The target, a bacterial pyridoxamine 5'-phosphate oxidase N-terminal domain-containing protein, poses a problem of mixed chemistry: nonpolar side chains lie beside exposed backbone and charges of both signs. A binder has to cover the greasy surface without leaving buried polar groups unpaired.

Target sequence: MLSMNEVYECLKSCGTYFLATDDNGQPRVRPFGTVNIFEGKLYIQTGKSKNVSKQIQKNARVEVCASKGPEWIRVEGELVRDDRREPKVDMLEHYPDLKKMYSADDENTEVLYFKNATATFYSFTAAPKVVKF

Starting minibinder, 93 residues: GGFQLLNVDGASVREMKKQLPKNFKAFEEKYEAAKAAALASGKNKAKKLKGLDEIYKKAQELAKAVANAKSKEEMKKEFKKFEHFLILKFFNN

This is the structural model for those sequences.
């Protein structure tokens, strides 16, 4: 019943979510805005030149938090860089304004998928719901 | 910098109007830095500059849509689009 699709729909509906990473023991957090399902995996996008990318490559353990009204979601897991052209093309087609700065054929565009992930849906009134993927 | 994410669902029209020019100025600072870097680059200079011009035009369009919104609900929708676009380009480091 609960699935990766529900995690995707939740993050998509929030628009902006916050991604936490580890920078040699220092937590770092910033807004993110891309999410898509490709080949049964949940992808996000950034650039290899960004600090967040360097942090993920040193420690892939991350957490996402996003809220929508009285509800919120956390997604913890590992982010895995996918260097293939196809998931980059897919992401850029879903967020075409990214093509103004990113290309599936450049050296900078980066897409990553969640591995060994746990999403938890929270509200003030019901027990949390958990999805693993 | 002057860039701030608003909790748009709870923001007043006055808060959104006050923050809009601050976010646009912060964007302009990032844009000018990116433009300077592109001008110093020997590779793909023309392509980078064209992309930056298109980004600037889109940011202007989105900011105008916020400014011209006819209702609080419309302003919230347009402000979210504006923030999202800026995050994807410059503010997710």
């Amino acid at each position: 019943m609960l699935s990766m699709n529900e995690v995707y729909e939740c993050l998509k509906s929030c628009g902006t979510y916050f991604l936490a990473t580890d920078d040699n023991g220092q937590p770092r957090v910033r807004p993110f805005g891309t999410v898509n399902i490709f080949e049964g995996k949940l992808y996000i996008q950034t650039g290899k030149s960004k600090n967040v990318s360097k942090q993920i490559q040193k420690n892939a353990r991350v957490e996402v938090c996003a809220s929508k009204g009285p509800e919120w979601i956390r997604v913890e897991g590992e982010l895995v860089r996918d260097d293939r052209r196809e998931p980059k093309v897919d992401m850029l087609e879903h967020y075409p304004d990214l093509k103004k700065m990113y290309s599936a054929d450049d050296e900078n565009t980066e897409v990553l998928y969640f591995k060994n992930a746990t999403a938890t849906f929270y509200s003030f009134t019901a027990a949390p719901k958990v999805v693993k993927f | 910098g002057g860039f701030q994410l608003l909790n748009v669902d709870g923001a007043s029209v006055r808060e959104m109007k006050k923050q809009l020019p601050k976010n646009f100025k912060a964007f302009e600072e990032k844009y000018e830095a990116a433009k300077a870097a592109a001008l110093a680059s020997g590779k793909n200079k023309a392509k980078k500059l064209k992309g930056l011009d298109e980004i600037y035009k889109k940011a202007q369009e989105l900011a105008k849509a916020v400014a011209n919104a006819k209702s609080k609900e419309e302003m919230k929708k347009e402000f979210k689009k504006f923030e999202h676009f800026l995050i994807l380009k410059f503010f997710n480091n």

All structures and outcomes here are computed predictions, and none comes from an assay. Each design makes substitutions in the parent, the best binder so far.

## Design 1

Binder F85 touches target D97, L88 rests on target G33, T34 and L98, and F91 grazes target P31. What does F85Y/L88W/F91L do?

Predicted binding is sharply reduced, and no reliable pose emerges. Tryptophan may be too bulky here, but the three effects cannot be separated.

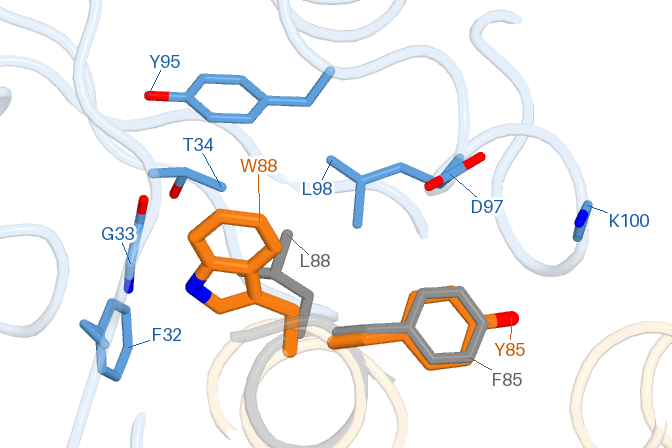
L88W and F85Y near target G33, T34, D97 and L98, with old side chains gray, new ones orange and target residues blue. Here and below, any dashes link polar atoms that lie close in one sampled model; the discussion ignores those that don't recur across predictions.

## Design 2

What follows from F91I alone, at a binder loop position that only brushes target P31?

The result is a large predicted loss, with the binder's placement uncertain. So slight a contact does not explain it; perhaps the ring supports the binder's own shape.

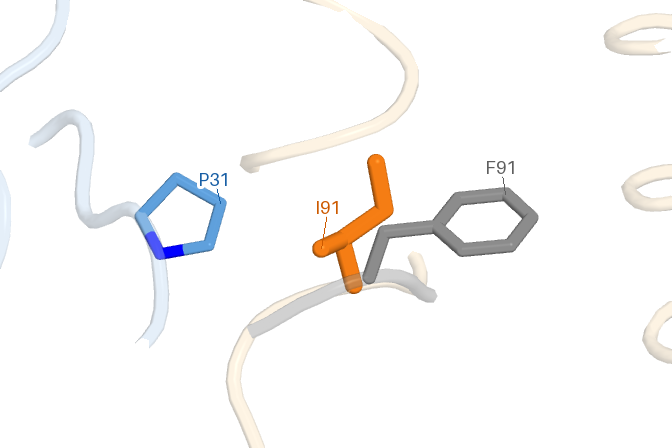
F91I beside target P31.

## Design 3

In binder helix 3, H84 touches target Y95 and hydrogen-bonds to the backbone of target G33, while F85 meets target D97. How does H84Y/F85Y fare?

It is predicted to impair binding severely, leaving no dependable pose. A larger ring at 84 might break the hydrogen bond, although F85Y could share the blame.

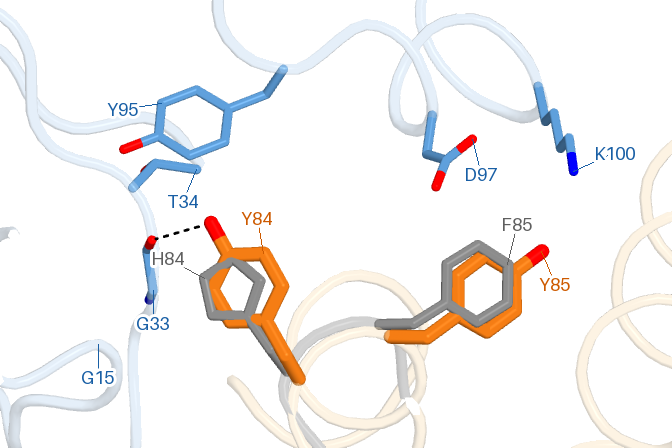
H84Y and F85Y near target G33, Y95 and D97.

## Design 4

Binder L5 covers target F18 and P31, I55 meets target K100 and M101, and F91 skims target P31. What comes of L5V/I55A/F91Y?

Predicted binding is reduced, and the pose is unresolved. Alanine may give up useful packing from helix 2, but no substitution is isolated.

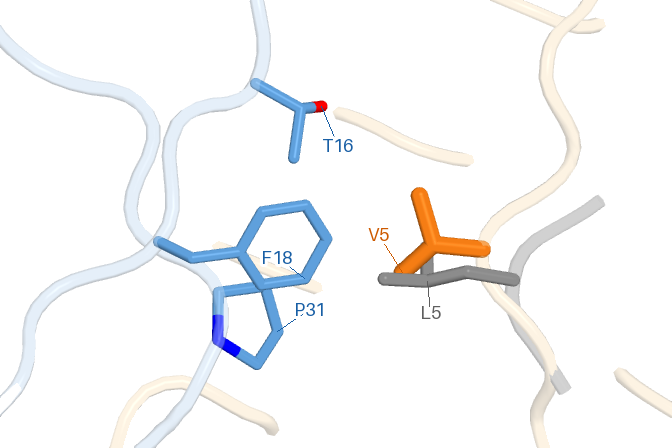
L5V near target T16, F18 and P31.

## Design 5

The binder's terminal N93 hydrogen-bonds to the backbone of target N51 and V52. What is the effect of N93D?

Predicted binding is improved, and this design becomes the parent. D93 bonds to both backbones and adds contact with target K50. Elsewhere, binder H84 gains target G15 and L88 leaves target T34. A carboxylate plausibly suits backbone amides at the start of a helix, especially beside a lysine.

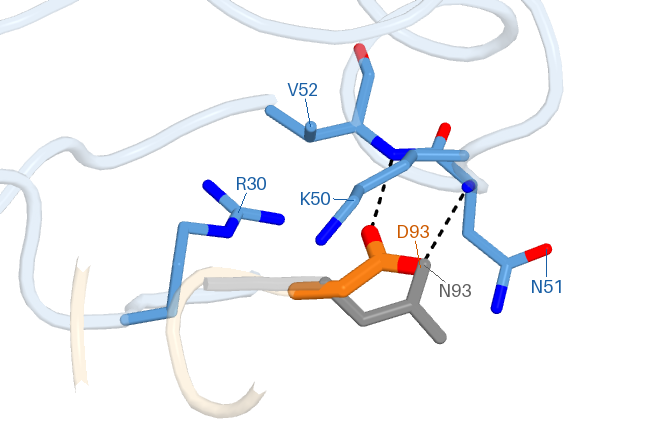
N93D with target K50, N51 and V52.

## Design 6

Binder Q4 sits in a loop without lasting target contact. Does Q4K matter?

Predicted binding is essentially unchanged, so the parent stays. Lysine also finds no steady partner, which probably explains the indifference.

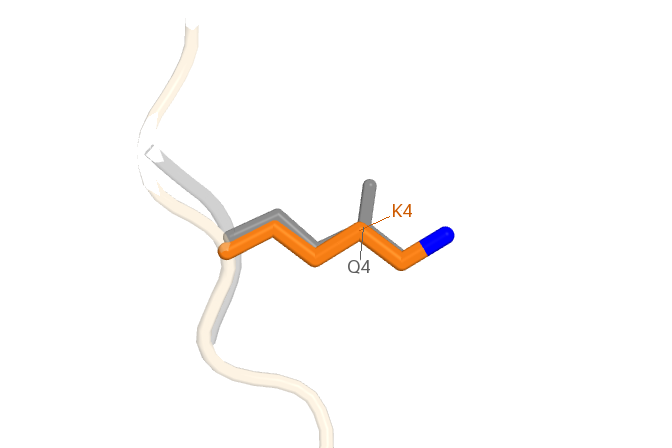
Q4K, with no target residue close enough to draw.

## Design 7

On binder helix 3, F85 lies against target D97, and L88 against target G33 and L98. What happens with F85H/L88T?

A large predicted gain makes this the parent. H85 hydrogen-bonds to target D97, and T88 keeps only G33. Binder K89 gains a salt bridge to D97, and binder K58 reaches D97 too, though it nears the like charge of target K100. Smaller, more polar side chains may fit this backbone and acid better, but the credit belongs to the pair.

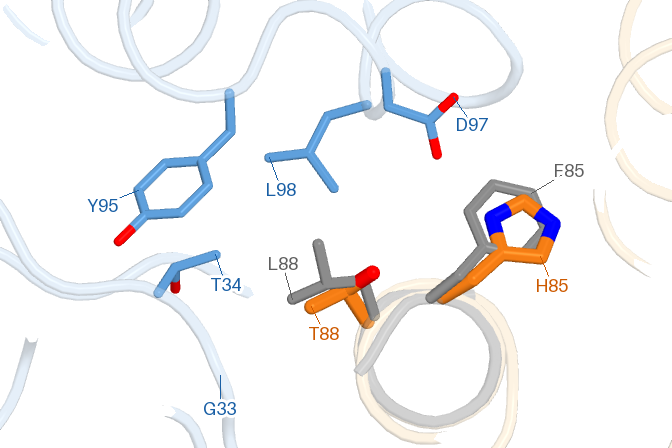
L88T and F85H near target G33, D97 and L98.

## Design 8

Binder I87, in helix 3, nestles against target T16, P31 and F32. How does the isomeric substitution I87L compare?

It is predicted to be very harmful. Leucine touches the same residues, but binder K89 loses its backbone hydrogen bond to target K50. Moving the side chain's branch point may shift how the helix sits.

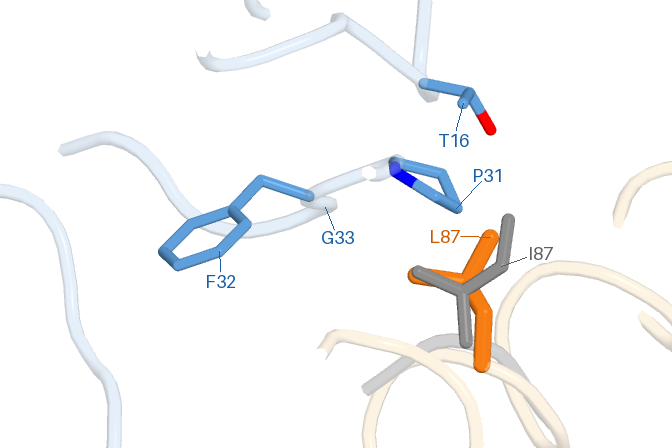
I87L against target T16, P31 and F32.

## Design 9

Binder loop residue G42 has no steady partner, I87 meets target T16, P31 and F32, and T88 meets target G33. What does G42K/I87V/T88I yield?

It yields a predicted loss. V87 gives up T16, I88 adds target L98, and binder K89 again loses its backbone bond. A larger nonpolar residue at 88 may undo part of the earlier gain, though the cause is not isolated.

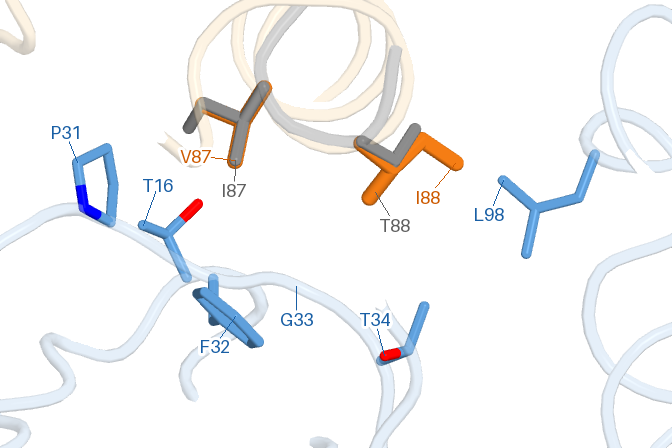
I87V and T88I near target T16, P31, G33 and L98.

## Design 10

In the binder's tail, N92 touches target F32 and hydrogen-bonds to target K50. What does N92L change?

Predicted binding is greatly reduced. Leucine touches target P31 instead, and both position 92 and binder K89 lose their bonds to K50. The amide likely anchors the tail in a way hydrocarbon cannot.

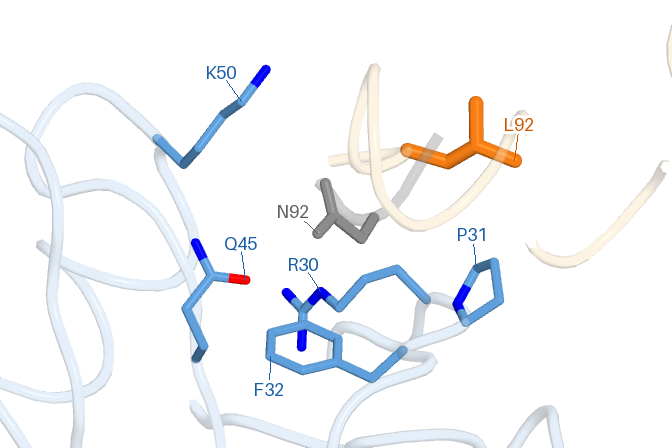
N92L near target P31, F32 and K50.

## Design 11

Binder K89 lies along target D97, L98 and M101, with a salt bridge to D97 and a backbone bond to target K50. How does K89M do?

It is predicted to be harmless but no better, and is not kept. Methionine retains the packing, while both polar links disappear, as does binder H85's bond to D97. Better nonpolar burial may offset those losses.

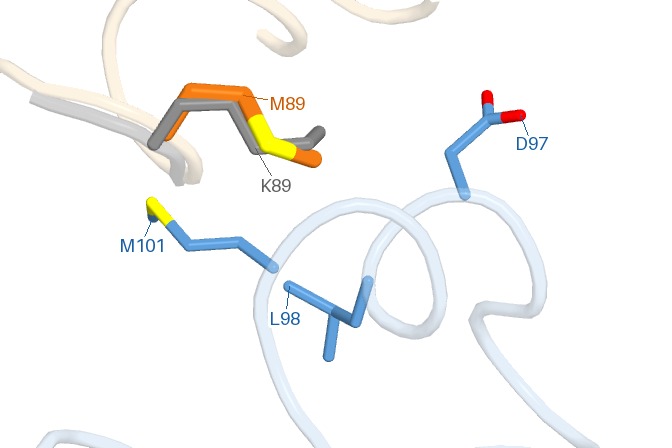
K89M with target D97, L98 and M101.

## Design 12

Binder I87 covers target T16, P31 and F32, while D93 engages target K50, N51 and V52. What results from I87T/D93Y?

The predicted loss is large, and no trustworthy pose is found. Threonine brings a hydroxyl to a largely nonpolar patch and tyrosine removes the compact acid; either could be responsible.

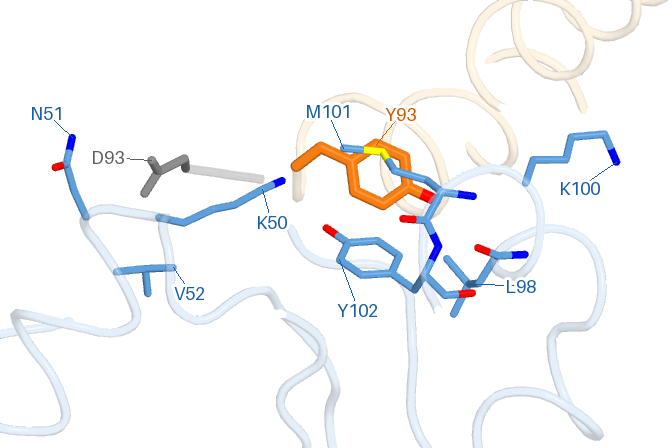
D93Y laid onto the parent's pose, near target K50, N51 and V52.

## Design 13

Binder G51, in helix 2, just reaches target K100, and I87 sits on target T16, P31 and F32. What about G51Q/I87R?

The pair is predicted to impair binding badly, and its placement is unclear. Burying a long, charged arginine is a likely cost, although glutamine may contribute.

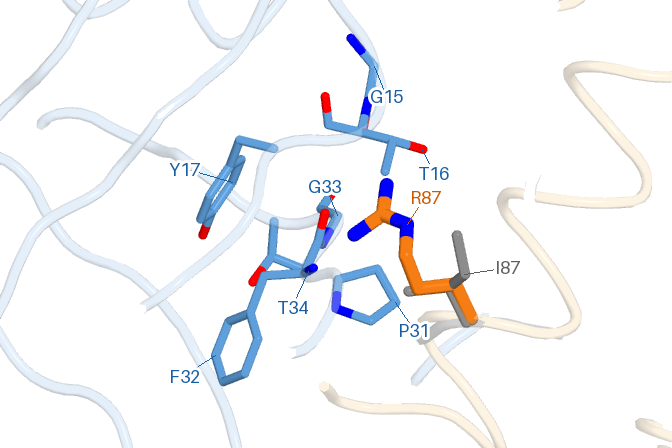
I87R laid onto the parent's pose, near target T16, P31 and F32.

## Design 14

Binder I55 contacts target K100 and M101, and N92 contacts target F32 and K50. Where does I55V/N92V lead?

Predicted binding is strongly reduced. Both valines keep their packing partners, but K50 loses its hydrogen bonds to binder positions 89 and 92. The resemblance to N92L points toward the missing amide.

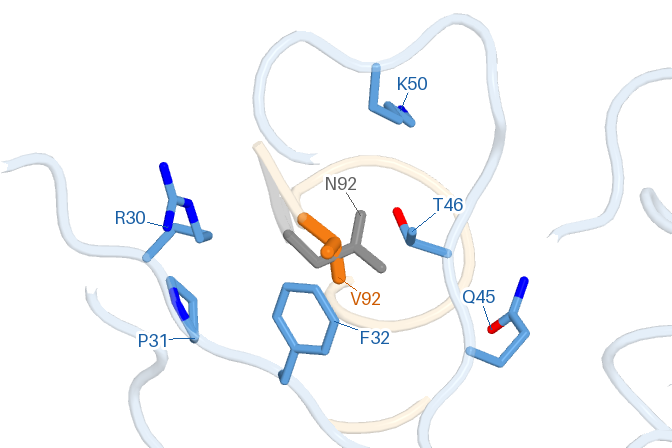
N92V near target F32 and K50.

## Design 15

With binder F91 at the edge of target P31, and N92 on target F32 and K50, how does F91Y/N92S perform?

It is predicted to be very harmful. Y91 still only grazes P31, and S92 touches F32 without bonding to K50; binder K89's backbone bond also goes. Serine may be too short, though tyrosine is not cleared.

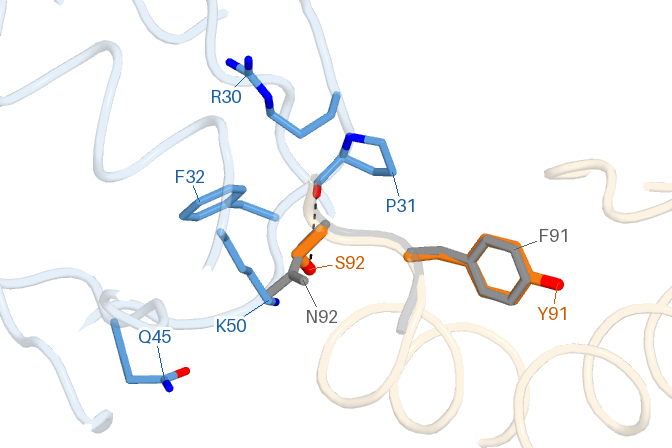
N92S and F91Y near target P31, F32 and K50.

## Design 16

The side chain of binder K89 spans target D97, L98 and M101. What happens when K89G removes it?

A large predicted loss follows. The backbone bond to target K50 survives, but the packing, the salt bridge and binder H85's bond to D97 vanish. Since methionine is tolerated, side-chain bulk seems to matter more than charge. Glycine may also loosen the helix.

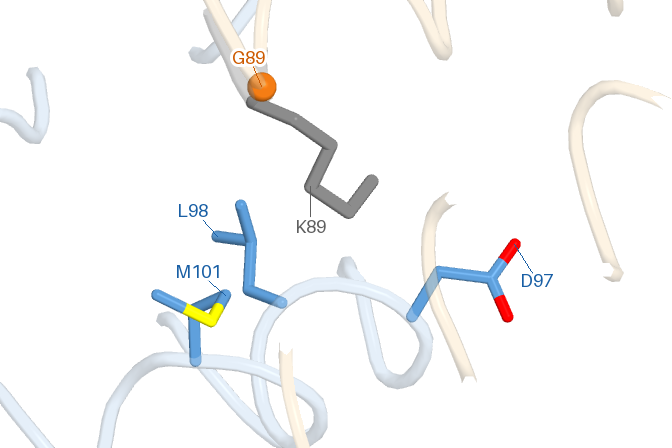
K89G beside target D97, L98 and M101.

## Design 17

Binder R14 and E61, in helices 1 and 2, lack steady target contacts, while H85 bonds to target D97. What does R14K/E61R/H85F do?

Predicted binding is about unchanged, and the parent stays. F85 rests on target D97 and K100, and binder K89 loses its salt bridge. This suggests, without proof, that L88T supplies much of the gain in design 7.

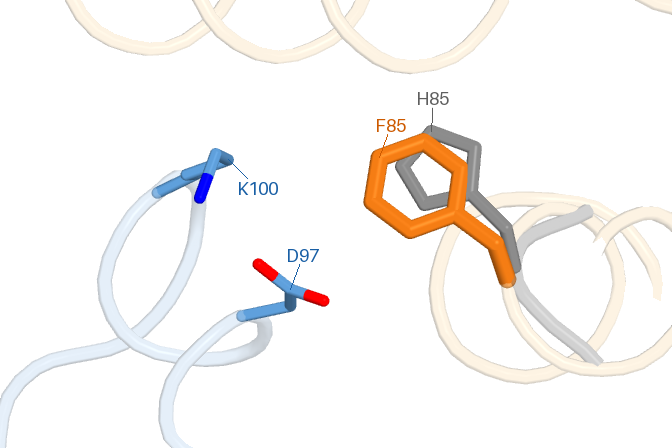
H85F with target D97 and K100.

## Design 18

Binder F90, in helix 3, brushes target M101, and D93 holds the backbone of target N51 and V52. How does F90Y/D93E turn out?

Predicted binding is greatly reduced. Yet Y90 presses on M101 and bonds to the backbone of target D97, while E93 still bonds to N51 and V52, losing its packing on N51. These contacts do not readily explain so large a loss.

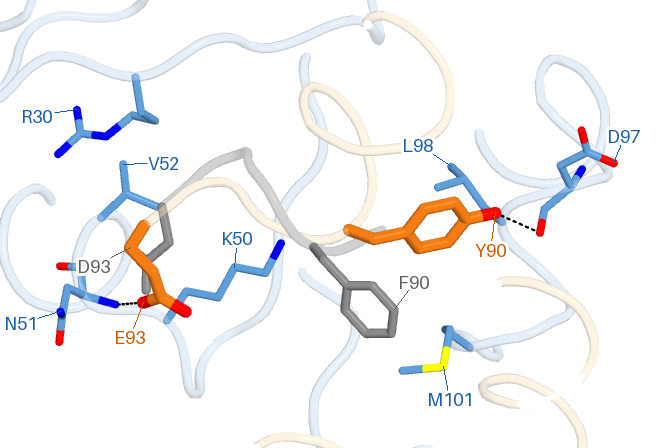
D93E and F90Y near target N51, V52, D97 and M101.

## Design 19

Binder L5 touches target F18 and P31; I87, target T16, P31 and F32; and K89, target D97, L98 and M101. What does L5V/I87V/K89M give?

It is predicted to improve binding and becomes the parent. V87 releases T16, V5 picks it up, and M89 keeps lysine's packing partners. Binder H84 gains target G15, while H85 loses its bond to D97. Each substitution has appeared in a design that brought no gain, so their value probably depends on their company.

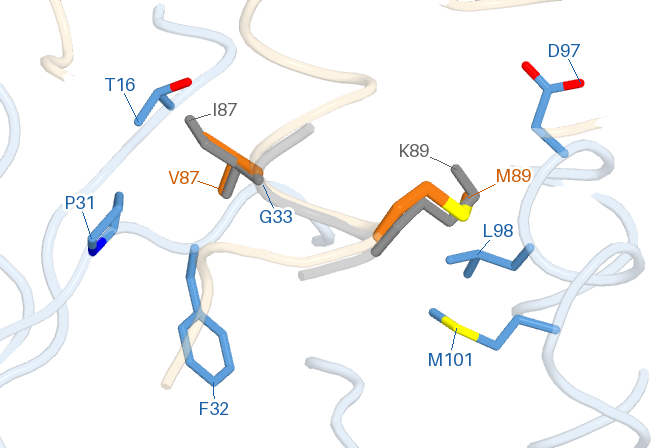
K89M and I87V near target P31, F32, L98 and M101.

## What the predictions favor

Design 19 is the best overall, carrying L5V/F85H/I87V/L88T/K89M/N93D for a large predicted gain over the start, with a confidently modelled interface.

Its sequence: GGFQVLNVDGASVREMKKQLPKNFKAFEEKYEAAKAAALASGKNKAKKLKGLDEIYKKAQELAKAVANAKSKEEMKKEFKKFEHHLVTMFFND

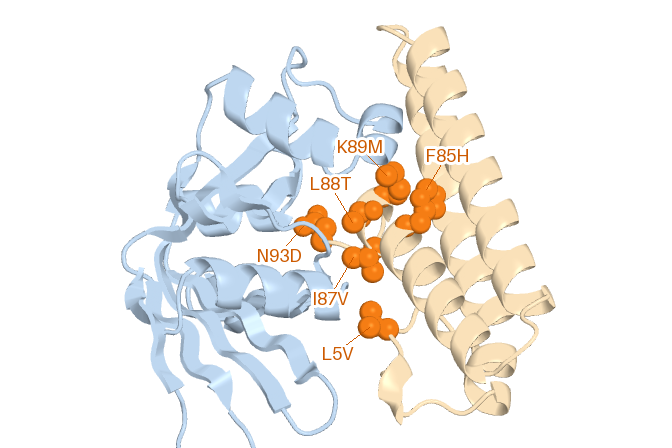
The whole final complex, with the target pale blue, the binder pale orange and side chains that differ from the start as orange spheres.

The predictions favor a closely fitted helix 3 followed by a polar tail. On the helix, they favor histidine at 84 and a small threonine at 88 against target G33, nonpolar, beta-branched valine or isoleucine at 87 on target P31 and F32, and a long methionine or lysine at 89 across target L98 and M101. Position 85 appears to accept histidine or phenylalanine. Around this core, binder V5 covers target T16, F18 and P31, while E54, I55 and K58 meet the target helix bearing D97, K100 and M101.

In the tail, they favor keeping F91, asparagine at 92 to bond with target K50, and aspartate at 93 against the backbone of target N51 and V52. They disfavor leucine at 87 or 92, glycine at 89 and isoleucine at 91. On the weaker evidence of combined substitutions, they also disfavor polar or charged residues at 87, bulk at 84 or 88, valine or serine at 92, and longer side chains at 93.